# A nanobody against a Carboxydothermus nucleotidyltransferase domain protein

The starting design is a nanobody that lies across a helix and a neighbouring strand of its target, a nucleotidyltransferase domain protein from Carboxydothermus. All structures and changes in binding described here are computed predictions, and none has been checked by experiment.

Target sequence: MVPYSEKDIIEQREWLKKRQKRQEEEQKILREEALSKAQEIAEFIREKYGVKDVYLFGSLADENAFFTPISDIDIFIAGKIEGSFFKLVAECVDLAVPFQVHIVLEEDAPASLVEKVYREGKKL

Starting nanobody: EVQLVESGGGLVQPGGSLRLSCAASGFTSGIYWVAWFRQAPGKEREGVSGIDLSGGSTYYADSVKGRFTISSDNAKNTVYLQMNSLRPEDTAVYYCARYRVEINGGSVRVLKSYWGKGTLVTVSS

Co-folded model of the target and the binder:
Amino acid sequence: MVPYSEKDIIEQREWLKKRQKRQEEEQKILREEALSKAQEIAEFIREKYGVKDVYLFGSLADENAFFTPISDIDIFIAGKIEGSFFKLVAECVDLAVPFQVHIVLEEDAPASLVEKVYREGKKL
Amino acid sequence: EVQLVESGGGLVQPGGSLRLSCAASGFTSGIYWVAWFRQAPGKEREGVSGIDLSGGSTYYADSVKGRFTISSDNAKNTVYLQMNSLRPEDTAVYYCARYRVEINGGSVRVLKSYWGKGTLVTVSS
């Protein structure tokens, strides 16, 4: 077994730097796409269901969190909606493709989750 | 192999009736919601009706309330849409969608969605 040469070490370091930069750019693009979908969903909910405020929470709301292809778009709906929550969720799934969705309605949500969203969430 | 197959579409006169079926196979255990959507040519897809297979809760779009009835036969893994008093504006391709969900209080996470290929309904004299 021949040990690594100085040239081999330098090449490995540069390869790792390039891979890291590609991964960061790919994650940024994915996050931007998911944020665009989240904004569309919020606008839809406000218009069709009589809601004033919709919040983003979870990894997409945290600039320092990883956002991966299997991450949810986490949506919190403040107050009450006009109409069926079931229908709202089904329509949001359609809008969110290819991302998964997690929908929380304030009036039925656990108090600890409601508090966390108002503390850490981003209004859309 | 997971499959959703819609059937029961066809040509019918205004005021007539049709019953659509959405047969499911290959699905694992879990909590599932089923919804019917429709899409007319040149229009956006819209929700028509849905059913929670575990709890039996249903919803209807305002445009179909009183005319359409959604139901399920869990032994056959089939959901039905009974469409009565059909109007020309009901003409569309009807799609069945099935959602695997996790529910915790007011929190719903949709884990997976599945779509059928659609069945055509034409309401014309």

Numbering runs sequentially along each chain and follows no antibody convention.

The binder's CDR3 runs alongside the target strand, with backbone hydrogen bonds from binder Val110 to target Val101, binder Val108 to target Ile103, and binder Gly106 to target Leu105 and Asp108. The binder's Ser107 and Arg109 hydrogen-bond to target His102, and the arginine also forms a salt bridge with target Asp72.

The target helix offers a hydrophobic face made of Phe85, Phe86, Val89 and Val93. The binder gathers Trp33, Asp52 and Tyr59 around that Phe86 and covers the rest with Tyr99, Val108 and Val110. From the framework, binder Arg45 makes a salt bridge to target Asp94.

## 1. Tyr99Lys and Val108Thr

Tyr99Lys with Val108Thr gives a far poorer predicted binder than the starting design, which remains the current lead. Beforehand, binder Tyr99 rests on target Val93, and binder Val108 on target Phe85 and Val89. The variant cannot be placed reliably on the target. Both CDR3 swaps bring polar groups to a hydrophobic surface, a plausible cost that cannot be divided between them here.

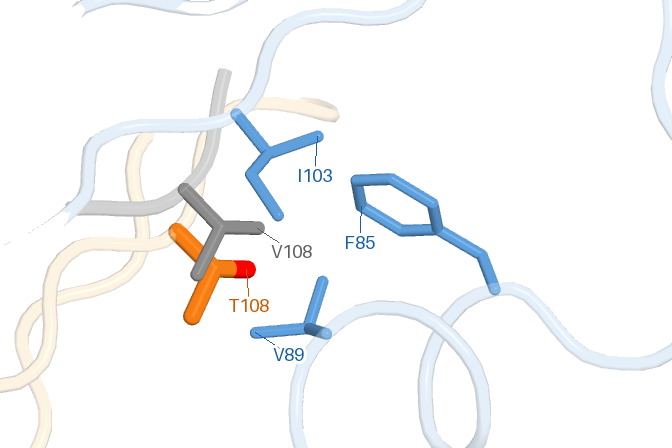
Val108Thr beside target Phe85, Val89 and Ile103, with the old side chain gray, the new one orange and target residues blue. Dashes in these pictures mark polar contacts in a single prediction; the description keeps to bonds found in a majority of the models.

## 2. Tyr99Lys

Tyr99Lys alone is a large predicted loss. The tyrosine lay against target Val93, and with lysine there is again no dependable binding arrangement. This swap is therefore damaging by itself, perhaps because it brings a charge into a greasy part of the interface.

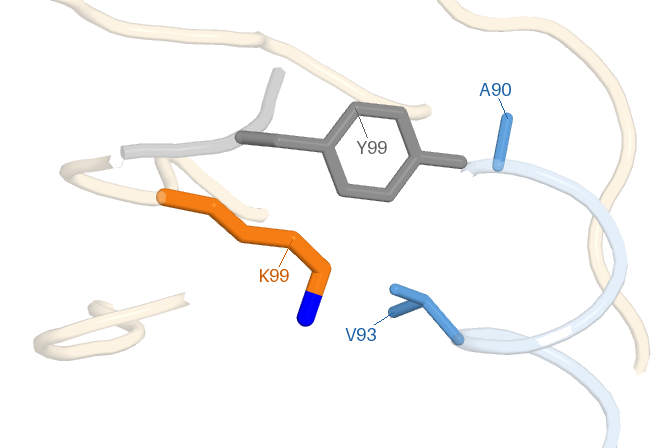
Tyr99Lys beside target Ala90 and Val93.

## 3. Trp33Tyr and Tyr59Arg

Combining Trp33Tyr in CDR1 with Tyr59Arg in CDR2 makes a much poorer predicted binder. In the current lead, binder Trp33 covers target Phe86 and Val89, while binder Tyr59 meets target Phe86 and Lys87. The variant's position is too uncertain to assign contacts. Less aromatic surface around the phenylalanine could be responsible, as could a positive charge beside the lysine.

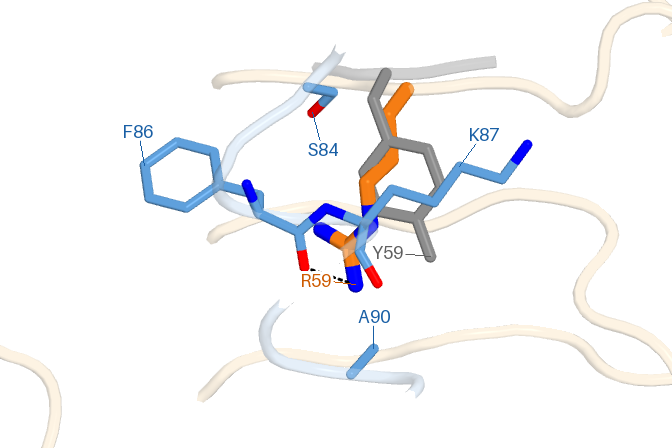
Tyr59Arg with target Ser84, Phe86, Lys87 and Ala90.

## 4. Asp52Glu

Asp52Glu leaves predicted binding about the same and is not kept. Either acid at this CDR2 position leans on target Phe86, so the extra methylene seems to be tolerated without finding anything new.

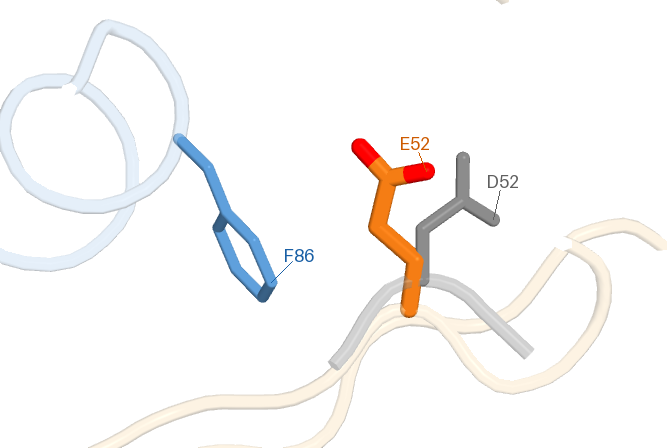
Asp52Glu next to target Phe86.

## 5. Tyr59Trp, Gly105Gln and Ser113Thr

Together, Tyr59Trp, Gly105Gln and Ser113Thr bring a large predicted gain, and this variant becomes the current lead. Binder Trp59 keeps the contacts with target Phe86 and Lys87, using a broader ring. Where the glycine only grazed target Asp108, binder Gln105 hydrogen-bonds to that residue's backbone and lies against target Pro110. Binder Thr113, with its added methyl, settles onto target Val93, which serine hardly reached. Binder Ser107 also gains contact with target Val104. Fuller packing probably helps, but no single swap can take the credit.

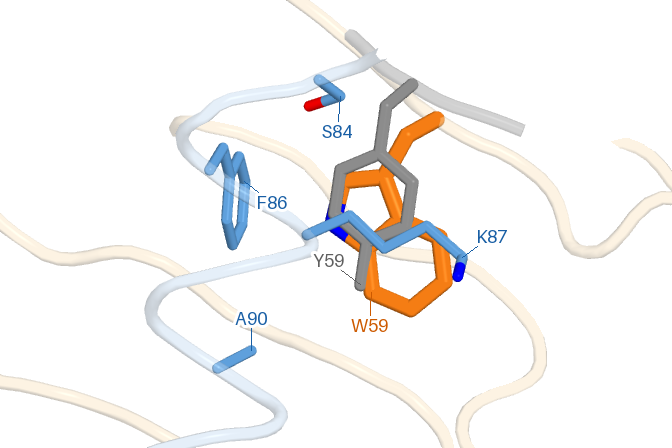
Tyr59Trp with target Ser84, Phe86, Lys87 and Ala90.

## 6. Ser107Arg and Thr113Ser

Ser107Arg with the reversion Thr113Ser is a far poorer predicted binder than the new lead. The arginine keeps serine's contact with target Val104 and extends to target Pro110. Meanwhile, binder Gln105 lets go of target Asp108 and Pro110, and binder Gly106 loses its backbone bond to target Leu105, suggesting that arginine displaces the loop tip. Binder Ser113 only brushes target Val93. A new contact between binder Phe37 and target Glu91 evidently does not compensate.

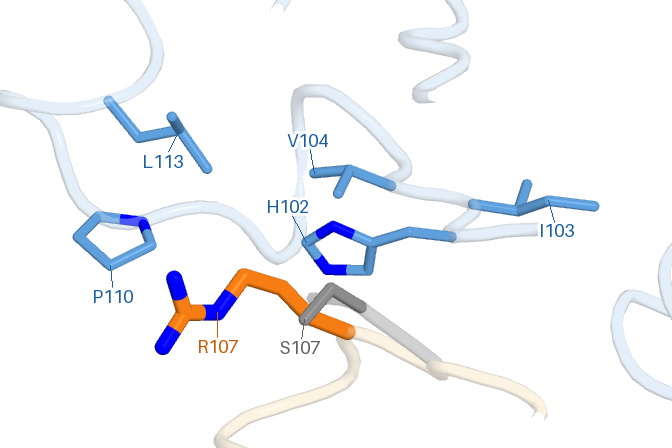
Ser107Arg among target His102, Ile103, Val104, Pro110 and Leu113.

## 7. Tyr99Asn and Ser107Arg

Pairing Tyr99Asn with Ser107Arg produces a large predicted loss. In the current lead, binder Tyr99 sits on target Ala90 and Val93, and binder Ser107 on target Val104. The variant yields no trustworthy complex. The arginine, shared with the previous variant, is a suspect, and the effect of asparagine remains unknown.

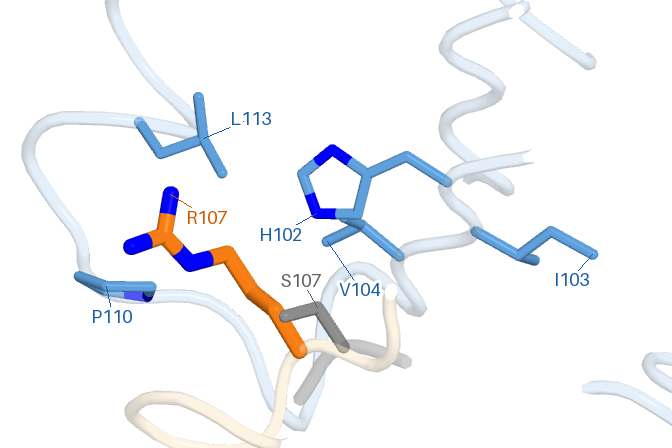
Ser107Arg near the target strand at His102 to Val104, with target Pro110 and Leu113.

## 8. Gln105Phe

With Gln105Phe, the nanobody is a poorer predicted binder. Glutamine bonded to the backbone of target Asp108 and rested on target Pro110, whereas phenylalanine only skims these residues and target Ala109. The ring cannot supply that hydrogen bond, and it apparently finds little to bury itself against on this target loop.

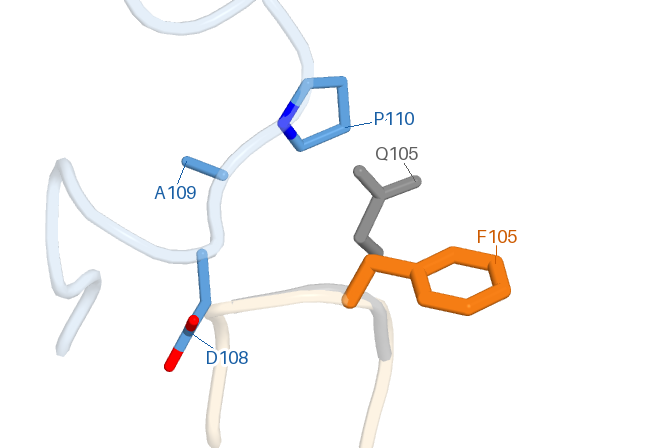
Gln105Phe beside target Asp108, Ala109 and Pro110.

## 9. Trp33Leu and Trp59Tyr

Trp33Leu and the reversion Trp59Tyr add up to a large predicted loss. Binder Leu33 holds target Phe86 but no longer reaches target Val89. Binder Tyr59 still meets target Phe86 and Lys87 and even adds Ala90, so the contacts alone explain the size of the loss poorly. Shrinking both side chains may leave the target phenylalanine less well covered.

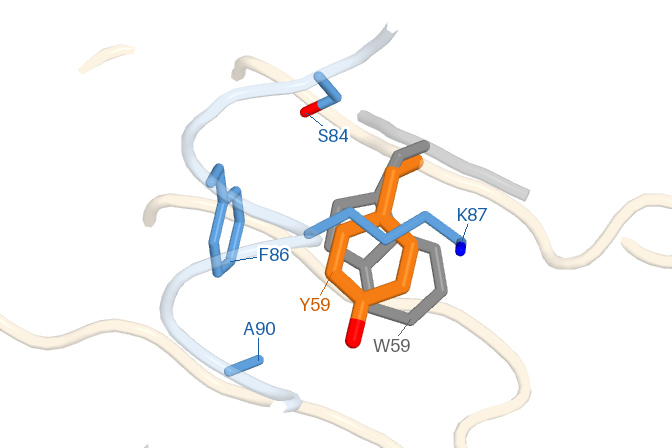
Trp59Tyr with target Ser84, Phe86, Lys87 and Ala90.

## 10. Trp33Leu and Gln105Gly

Trp33Leu with the reversion Gln105Gly makes a better predicted binder, and both swaps pass into the current lead. Leucine again keeps target Phe86 and gives up target Val89, but now binder Ile103 also closes onto the phenylalanine. Binder Gly105 has only a glancing contact with target Asp108, in place of glutamine's hydrogen bond and packing, and binder Ser107 comes off target Val104.

Repacking around target Phe86 may outweigh these losses. Since Trp33Leu also appears in variant 9, the contrast suggests that binder Trp59 matters, although the two variants differ at position 105 as well.

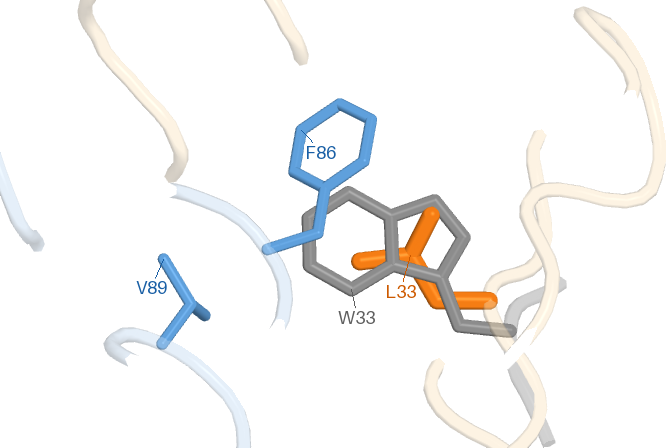
Trp33Leu beside target Phe86 and Val89.

## 11. Ser107Arg

On its own, Ser107Arg causes a large predicted loss. Serine's hydrogen bond to target His102 gives way to arginine contacts with target Val104 and Pro110, and binder Gly106 loses its backbone bond to target Asp108. As in variant 6, the long side chain seems to gain contact at the expense of the backbone pairing next door.

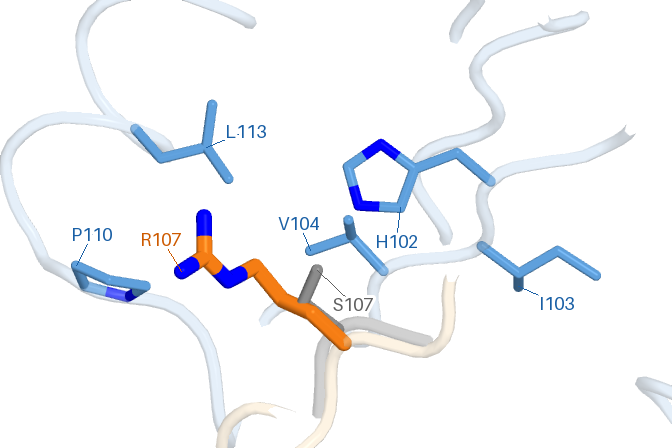
Ser107Arg with target His102, Ile103, Val104, Pro110 and Leu113.

## 12. Val34Leu

Val34Leu makes essentially no difference to predicted binding, and the current lead stands. Neither side chain at this CDR1 position touches the target consistently, which fits a neutral result.

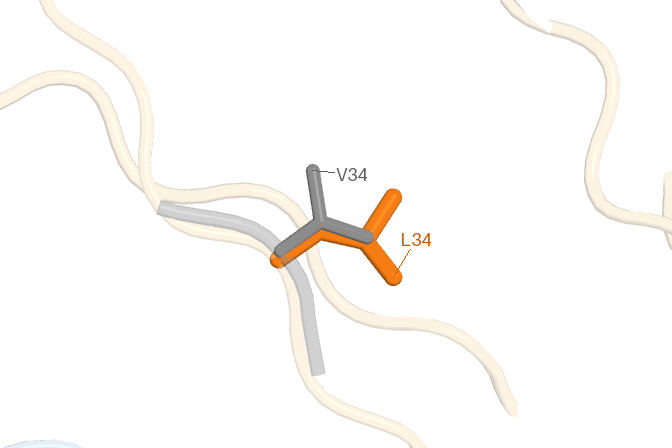
Val34Leu, with no target residue near enough to be drawn.

## 13. Val108Thr and Thr113Phe

The variant carrying Val108Thr and Thr113Phe is a much poorer predicted binder. In the current lead, binder Val108 nestles against target Phe85, Phe86 and Val89 while its backbone pairs with target Ile103, and binder Thr113 rests on target Val93. No convincing placement emerges after the swaps. A hydroxyl in the hydrophobic patch could be costly, or the new ring could be too bulky. Neither swap is tested alone.

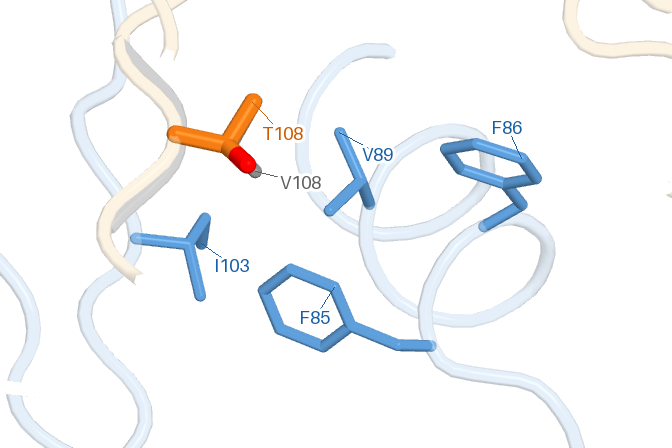
Val108Thr among target Phe85, Phe86, Val89 and Ile103.

## 14. Tyr99Ser

Tyr99Ser yields a predicted gain and joins the current lead. Tyrosine covered target Ala90 and Val93, while serine scarcely reaches the valine. Elsewhere, binder Trp59 picks up target Ala90, and the binder's framework Trp115 comes to lie on target Asp94 and Val97, although binder Leu111 loses a backbone hydrogen bond to target Gln100.

A small residue here may let the tryptophans settle against the helix. That would fit variant 2, since lysine is long and charged and would offer no such room. Asparagine was only seen alongside the damaging Ser107Arg.

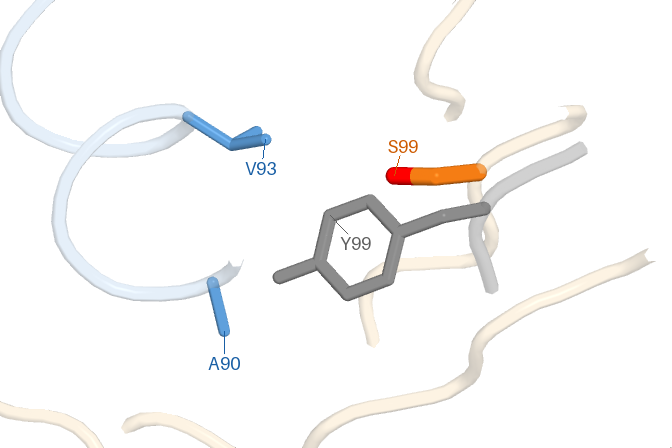
Tyr99Ser beside target Ala90 and Val93.

## 15. Val110Tyr and Leu111Thr

Val110Tyr plus Leu111Thr leads to a large predicted loss. Binder Val110 fits against target Val93 and Val101 and pairs with the latter's backbone, whereas binder Leu111 merely brushes target Gln100. How the variant would sit is unresolved. The likelier cause is a tyrosine too large for the space between helix and strand, though threonine may contribute.

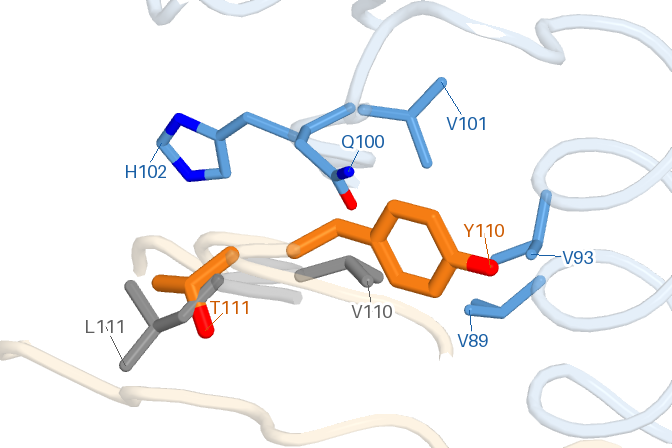
Val110Tyr and Leu111Thr laid onto the earlier design's pose, with target Val89, Val93, Gln100, Val101 and His102.

## 16. Leu33Val, Asn104Ser and Ser107Arg

Leu33Val, Asn104Ser and Ser107Arg together give a far poorer predicted binder. Before the swaps, binder Leu33 touches target Phe86, binder Asn104 grazes target Asp108 and Pro110, and binder Ser107 bonds to target His102. Afterwards, no reliable interface can be modelled. Given variant 11, the arginine could account for this, so little can be said about the other swaps.

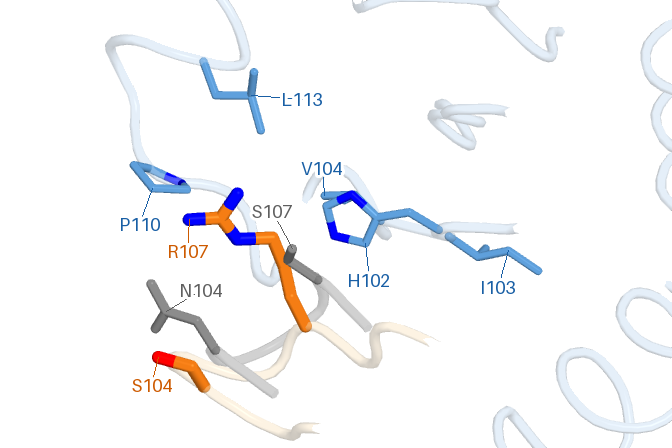
Ser107Arg and Asn104Ser with target His102, Ile103, Val104, Pro110 and Leu113.

## 17. Gly105Pro and Leu111Tyr

With Gly105Pro and Leu111Tyr, predicted binding stays roughly level, and neither swap is kept. Both positions remain at the fringe. Proline skims target Ala109 and Pro110 as well as the Asp108 that glycine grazed, and tyrosine brushes target Gln100 as leucine did. Binder Leu33 slips off target Phe86 and binder Gly106 loses its bond to target Asp108; the contacts do not explain why this costs so little.

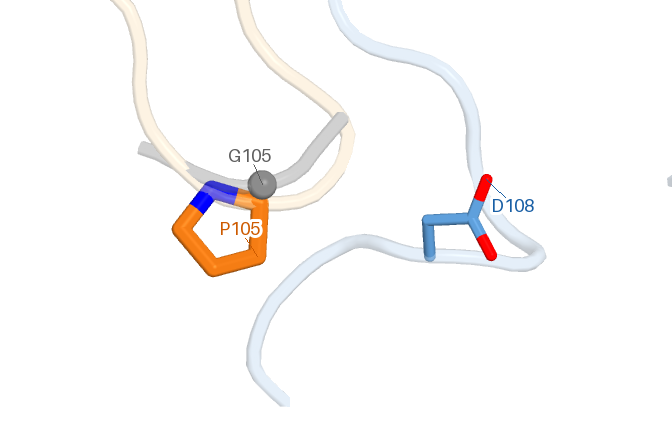
Gly105Pro next to target Asp108.

## The final design and what this target wants

The best design is variant 14, a far better predicted binder than the start, with a confidently modelled interface. It carries Trp33Leu, Tyr59Trp, Tyr99Ser and Ser113Thr.

Final nanobody: EVQLVESGGGLVQPGGSLRLSCAASGFTSGIYLVAWFRQAPGKEREGVSGIDLSGGSTWYADSVKGRFTISSDNAKNTVYLQMNSLRPEDTAVYYCARSRVEINGGSVRVLKTYWGKGTLVTVSS

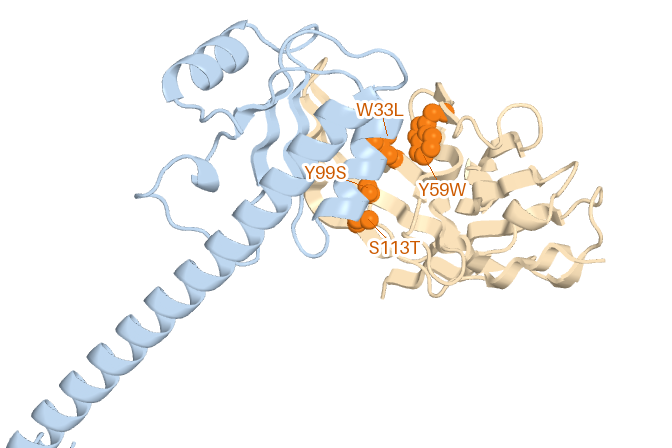
The whole final complex, with the target pale blue, the binder pale orange and side chains that differ from the start as orange spheres.

The predictions favor a CDR3 that pairs its backbone with the target strand through binder Gly106, Val108 and Val110, with those compact valines facing the hydrophobic side of the helix. Binder Ser107 and Arg109 supply hydrogen bonds to target His102, and binder Arg109 and Arg45 meet the charges of target Asp72 and Asp94, respectively.

Along the helix, they favor a largely hydrophobic collar around target Phe86, built from binder Trp59, Leu33 and Ile103, with either acid tolerated at binder position 52. A small, uncharged serine at binder position 99 is preferred to tyrosine, with binder Thr113 on target Val93 and binder Trp115 on target Asp94 and Val97.

The clearest things to avoid in the binder are arginine at 107, lysine at 99 and, less severely, phenylalanine at 105. A polar residue at 108, a bulky one at 110 or 113, and shrinking 33 and 59 together also look unfavorable, though that evidence comes only from combined swaps.